Researcher: The target is a CARD domain-containing protein.

Target sequence: MRESFEKQKRLLHDRYGAFSMEDRRRILCYLRKKNILTYRQMERLKHELLRLESKRVQCELDGNEVQAEAVESKILKKKEQFLKVLAQNKK

Starting binder: SSEAERFLDFEIDGKAKFIVYERALLKQLKESDDSEESEEIRQQLKDLYEFRREFFILISFMEAIVYQ

Co-folded model of the target and the binder:
Amino acid sequence: MRESFEKQKRLLHDRYGAFSMEDRRRILCYLRKKNILTYRQMERLKHELLRLESKRVQCELDGNEVQAEAVESKILKKKEQFLKVLAQNKK
Amino acid sequence: SSEAERFLDFEIDGKAKFIVYERALLKQLKESDDSEESEEIRQQLKDLYEFRREFFILISFMEAIVYQ
């Protein structure tokens, strides 16, 4: 995870390294204000995905693979919902 | 797009692992009765929080670019 994280961080900095923290904050504020209801819906879906993924990771640590697989199915459904909302928002 | 799906996976998986690992370390710290072991666990927590902080900066950057 940390090695994959550092690789992703380097790739993003190489691609988008001119962006300051202020620039990032300004863009995120704009996206939220552009369509606040859709932004809130996406944030709700992310929170649900985080809860499910945390449960999946905990199930793996506990050795409960059957429940981990059941949680994965729910994760896939919520991910599809998020991506659908995101596609509609970019119109 | 495939980029947005990859970003979502990276964000959610990373956040979930931080939650679970923090919980595990805090439990180990609470159950520890050896001062040297406790200090090592506290250092691991400190490293985890530093990594999480960098992770959230990266995520905010990716959100600004990918979801735009």

Modeller: All structures and binding effects here are computed estimates, untested by experiment.

Researcher: Phe51, in the binder's second helix, rests against target Met1, Arg2 and Phe5. Should I expect Phe51→Met to leave binding intact, or change it?

Modeller: Change it, for the better, the prediction says. Met51 keeps target Arg2 and Phe5 but leaves Met1. A flexible chain may fit more easily, though the contacts don't explain the gain. This variant becomes the parent sequence.

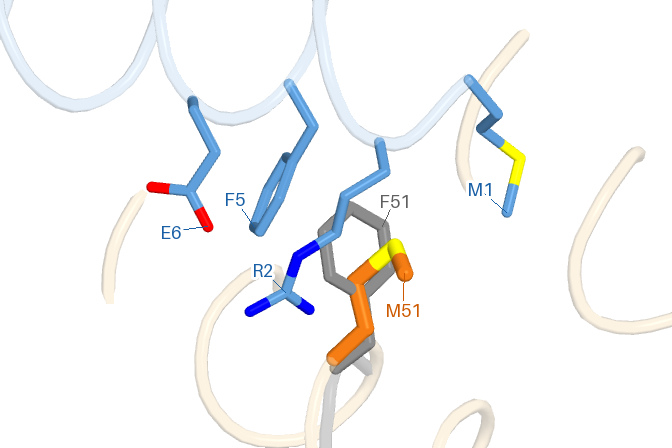
Phe51→Met, with the old side chain gray, the new one orange, and target Met1, Arg2, Phe5 and Glu6 blue. These views use one predicted model apiece and draw its polar contacts as dashes; the description keeps to bonds found in a majority of the models.

Researcher: Binder Glu5, in the first helix, pairs with target Lys79 and touches Leu83. Binder Glu54 and Phe55 meet target Phe5, with Glu54 also bridging to target Lys9 near Glu6. Does combining Glu5→Pro, Glu54→Asn and Phe55→Tyr impair binding?

Modeller: Yes, predicted binding is severely impaired, and the binder cannot be placed reliably. Proline may disturb the helix, and two salt bridges lose their acids, but no mutation can be blamed individually. The parent sequence stays.

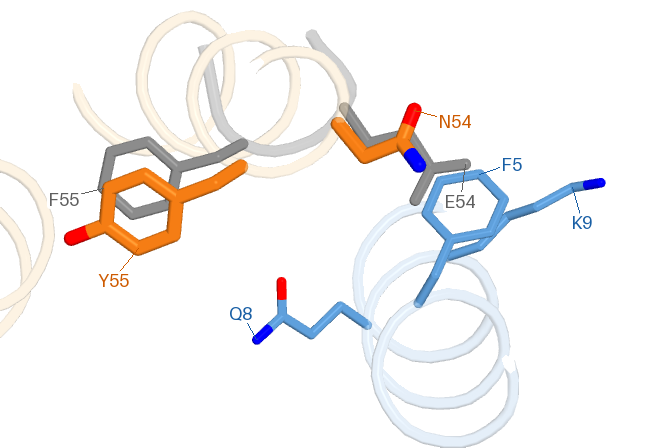
Glu54→Asn and Phe55→Tyr beside target Phe5, Gln8 and Lys9.

Researcher: Met62, in the binder's second helix, touches target Leu12. So if I introduce Met62→Tyr, does binding go down?

Modeller: No, it is predicted to go up. Tyr62 reaches both Leu12 and Tyr16 of the target, and binder Glu3 and Val66 also pick up Tyr16, although neighboring contacts with target Phe19 and Arg24 go. The ring probably covers this hydrophobic patch more fully. Tyr62 is carried forward.

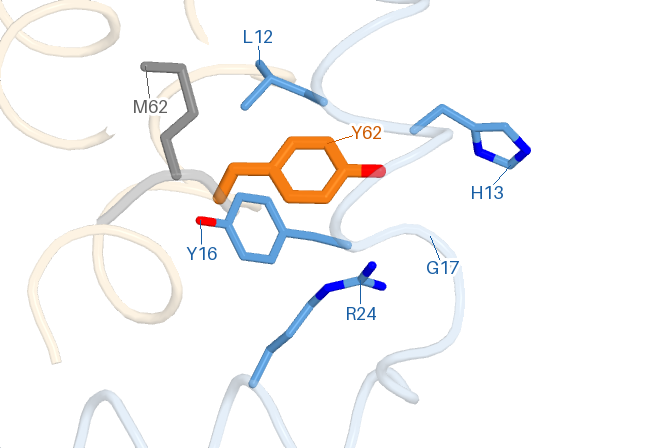
Met62→Tyr among target Leu12, His13, Tyr16 and Arg24.

Researcher: Arg6, in the binder's first helix, only grazes target Gln8. Would Arg6→Lys preserve binding, or change it?

Modeller: Preserve it, in the model. Lys6 finds no lasting partner, so the swap seems to exchange one loosely engaged positive charge for another. The parent sequence keeps Arg6.

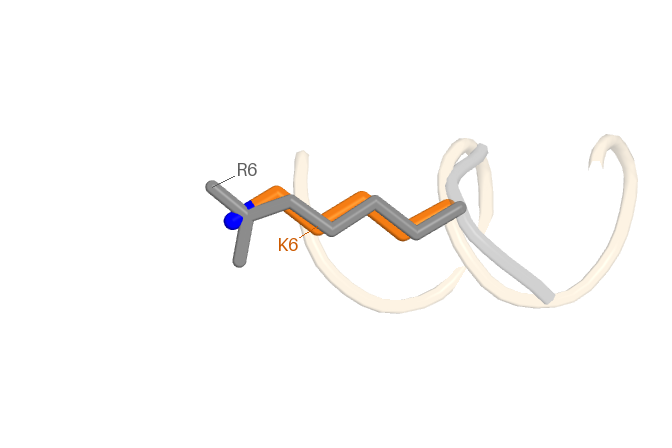
Arg6→Lys, with no target residue close enough to draw.

Researcher: Tyr49, in the binder's second helix, has no consistent target contact. Does Tyr49→Arg impair binding?

Modeller: No, computed binding is left intact. Arg49 doesn't engage the target either, which probably explains the tolerance. It is not adopted.

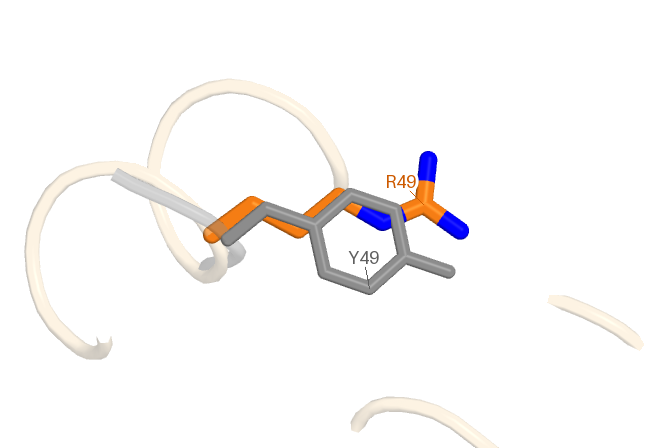
Tyr49→Arg, with no target residue near enough to show.

Researcher: Binder Arg6 brushes target Gln8, binder Asp13 pairs with target Arg56 but lies near Glu53, and binder Phe61 leans on target Met21 and Arg24. If I introduce Arg6→Glu, Asp13→Lys and Phe61→Glu, does binding go down?

Modeller: No, predicted binding rises. Glu6 forms a salt bridge with target Arg15, which binder Glu3 gives up. Lys13 lies against target Glu53, while Glu61 keeps target Met21 and makes a backbone hydrogen bond with Arg24. Better charge matching is a plausible reason, though the individual contributions are unresolved. All three enter the parent sequence.

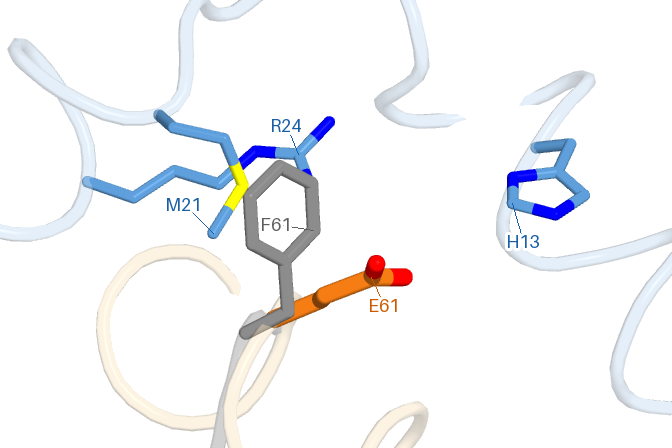
Phe61→Glu beside target His13, Met21 and Arg24.

Researcher: Binder Glu63 bridges to target Lys46 but sits near the like-charged Glu43. Should I expect Glu63→Ser to leave binding intact, or change it?

Modeller: Expect it to stay about the same. Ser63 has no persistent contact, so losing the attraction may be offset by relieving the repulsion. Glu63 stays.

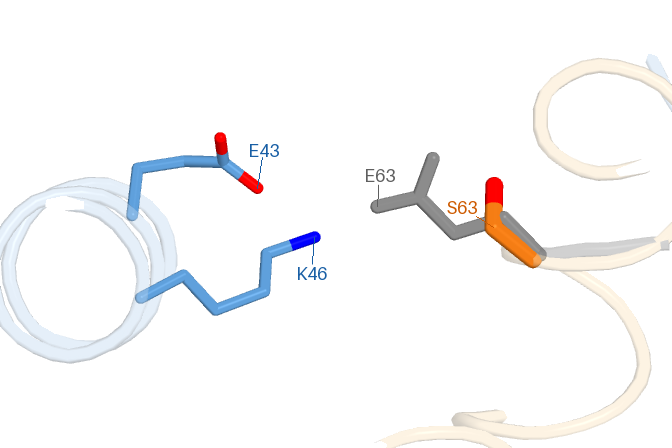
Glu63→Ser with target Glu43 and Lys46.

Researcher: Does Glu63→Tyr, replacing that same partner of target Lys46, impair binding?

Modeller: Yes, modelled binding suffers. Tyr63 trades the salt bridge for contact with target Leu28. Since serine also loses the bridge without harm, the ring's bulk is the likelier problem. The parent sequence is unchanged.

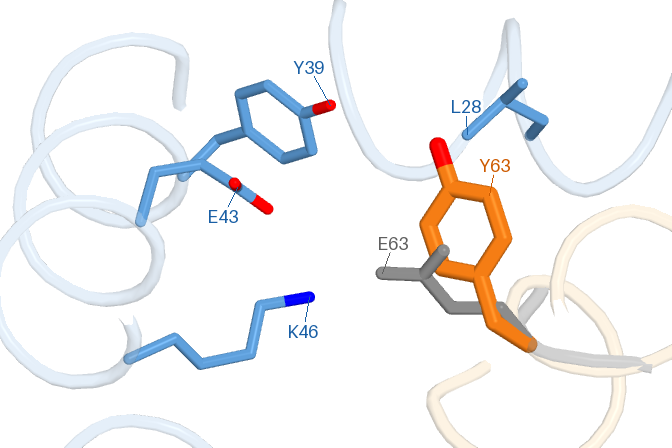
Glu63→Tyr among target Leu28, Tyr39, Glu43 and Lys46.

Researcher: Tyr67, at the end of the binder's second helix, nestles against target Phe82 and Leu86. With Tyr67→His, does binding go down?

Modeller: Yes, it drops in the prediction. His67 touches target Leu31, Met42 and Leu86 but loses Phe82. A smaller, more polar ring probably suits this greasy surface less well. Tyr67 is retained.

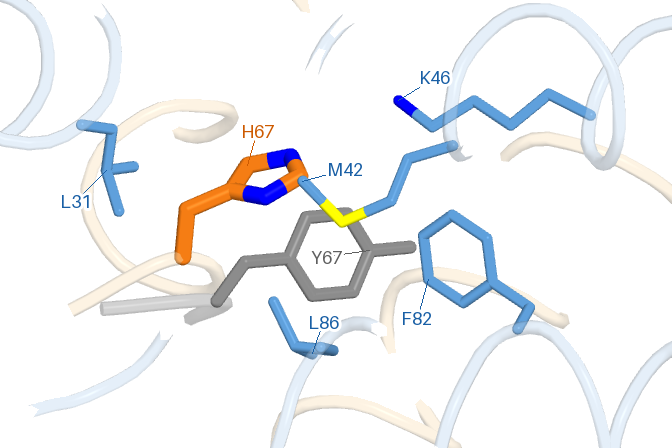
Tyr67→His among target Leu31, Met42, Phe82 and Leu86.

Researcher: Binder Tyr62 now contacts target Leu12, Tyr16 and Arg24. Would the reversion Tyr62→Met leave binding intact, or change it?

Modeller: Change it, for the worse, as modelled. Met62 holds only target Tyr16. In both backgrounds methionine reaches just one of target Leu12 and Tyr16, suggesting that tyrosine helps by spanning them. Tyr62 stays.

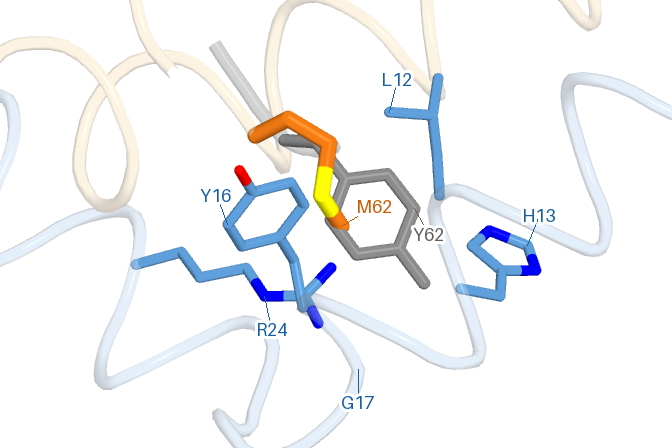
Tyr62→Met with target Leu12, His13, Tyr16 and Arg24.

Researcher: Val20, in the binder's first helix, sits against target Ser54, Val57 and Gln58. Does Val20→Ile weaken binding?

Modeller: No, predicted binding is much the same. Ile20 keeps only target Val57, and that hydrophobic contact may be sufficient. The parent sequence keeps valine.

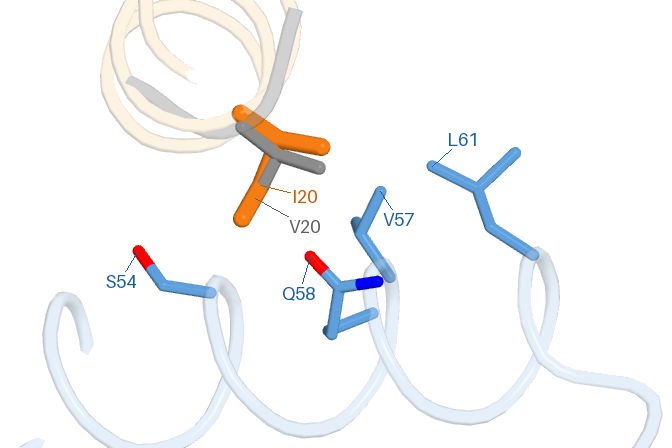
Val20→Ile beside target Ser54, Val57, Gln58 and Leu61.

Researcher: Binder Glu6 pairs with target Arg15, binder Leu58 lies on target Phe5, Lys9 and Leu12, and binder Tyr67 meets target Phe82 and Leu86. So if I introduce Glu6→Thr, Leu58→Arg and Tyr67→Phe, does binding fall?

Modeller: Yes, it is predicted to fall. Thr6 loses the salt bridge. Arg58 keeps target Lys9 and hydrogen-bonds to His13, but leaves Phe5 and Leu12. Phe67 keeps tyrosine's partners. That casts suspicion on the first two mutations without isolating either, and none is carried forward.

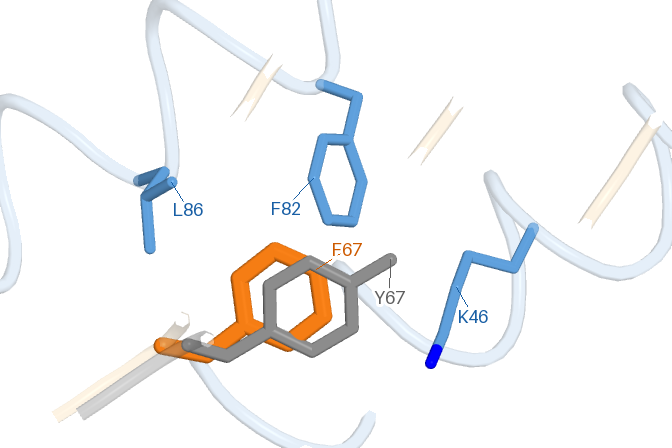
Tyr67→Phe with target Lys46, Phe82 and Leu86.

Researcher: Leu8, in the binder's first helix, is tucked among target Lys46, Leu49, Lys79 and Phe82. Should I expect Leu8→Lys to preserve binding, or change it?

Modeller: Expect a large change for the worse. No trustworthy bound arrangement emerges, so new contacts can't be read. Lysine would presumably bury a charge in a hydrophobic pocket already flanked by positive residues. Leu8 remains.

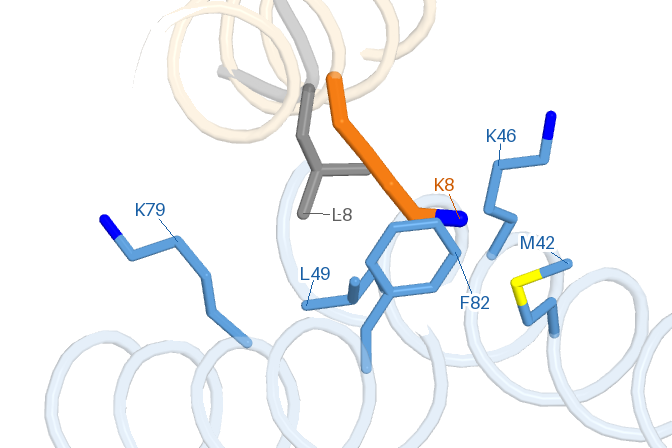
Leu8→Lys laid onto the parent sequence's pose, with target Met42, Lys46, Leu49, Lys79 and Phe82.

Researcher: Nearby, binder Phe10 touches target Phe5 and Gln8. Does Phe10→Gln impair binding?

Modeller: Yes, computed binding is impaired. Gln10 makes a backbone hydrogen bond with target Gln8 but loses Phe5, as does binder Leu58. The polar bond apparently cannot replace the aromatic packing, and Phe10 stays.

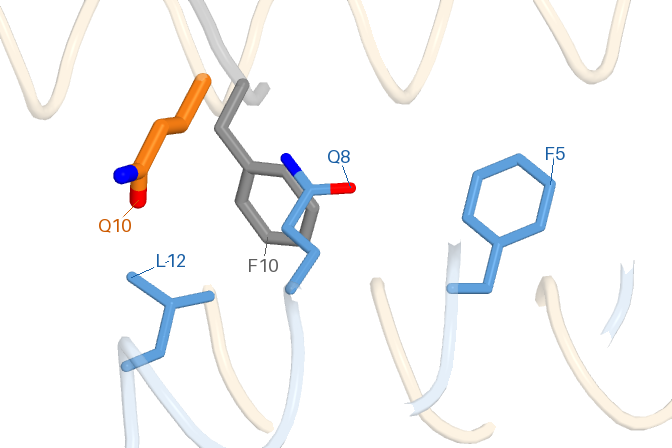
Phe10→Gln beside target Phe5, Gln8 and Leu12.

Researcher: Binder Glu61 touches target Met21 and has that backbone hydrogen bond with Arg24. If I introduce Glu61→His, does binding go down?

Modeller: No, it holds steady in the prediction. His61 instead lies against target Phe19 and hydrogen-bonds to its backbone, while binder Ser60 picks up a backbone bond with target Arg24. These contacts seem to compensate. The parent sequence keeps Glu61.

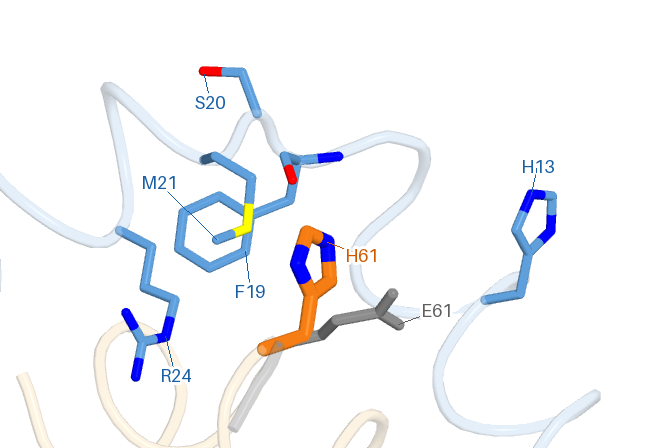
Glu61→His among target His13, Phe19, Met21 and Arg24.

Researcher: Binder Leu58 rests on target Phe5, Lys9 and Leu12. Would Leu58→Lys alone leave binding intact, or change it?

Modeller: Change it, for the worse, according to the model. Lys58 only skims target Leu12 and His13. Like arginine, it loses target Phe5 and brings positive charge near Lys9, so this site probably prefers a nonpolar side chain. Leu58 stays.

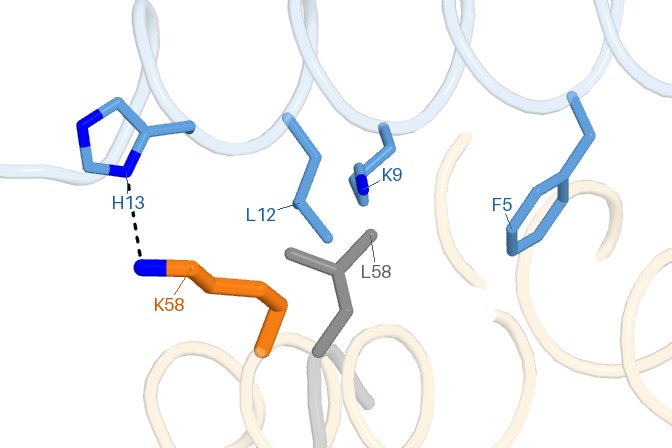
Leu58→Lys with target Phe5, Lys9, Leu12 and His13.

Researcher: Which design is best overall?

Modeller: The one carrying Arg6→Glu, Asp13→Lys, Phe51→Met, Phe61→Glu and Met62→Tyr. It is predicted to bind far better than the starting binder, with a confidently modelled interface.

Final binder: SSEAEEFLDFEIKGKAKFIVYERALLKQLKESDDSEESEEIRQQLKDLYEMRREFFILISEYEAIVYQ

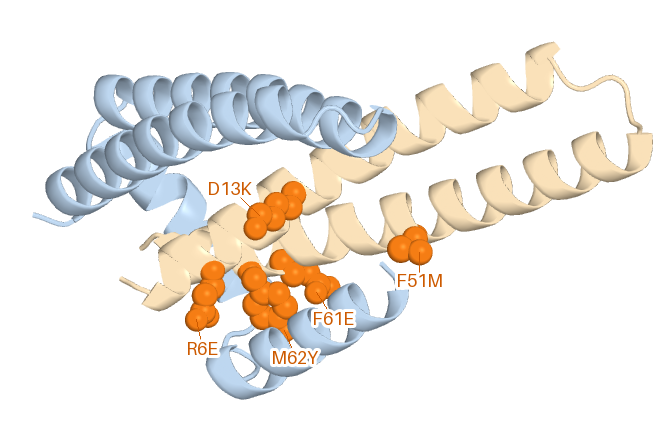
The whole final complex, with the target pale blue, the binder pale orange and the side chains that differ from the start as orange spheres.

Researcher: What does this target want from a binder?

Modeller: The predictions favor hydrophobic anchors on both binder helices. Leucine at 8 and tyrosine at 67 share the surface around target Phe82. Phenylalanine at 10 and leucine at 58 cover target Phe5, and tyrosine at 62 spans target Leu12 and Tyr16. At binder position 51, beside the target's N-terminus, methionine is preferred to phenylalanine.

Around those anchors, they favor complementary charges: binder Glu6 by target Arg15, binder Lys13 by target Glu53 and binder Glu61 near target Arg24. That gain belongs to the set, and histidine serves about as well at 61. Isoleucine at binder position 20, arginine at 49 and serine at 63 are tolerated without benefit.

On the binder, the predictions argue against positive charge at 8 or 58, glutamine at 10, histidine at 67 and a bulky tyrosine at 63, as well as the combination of Pro5, Asn54 and Tyr55.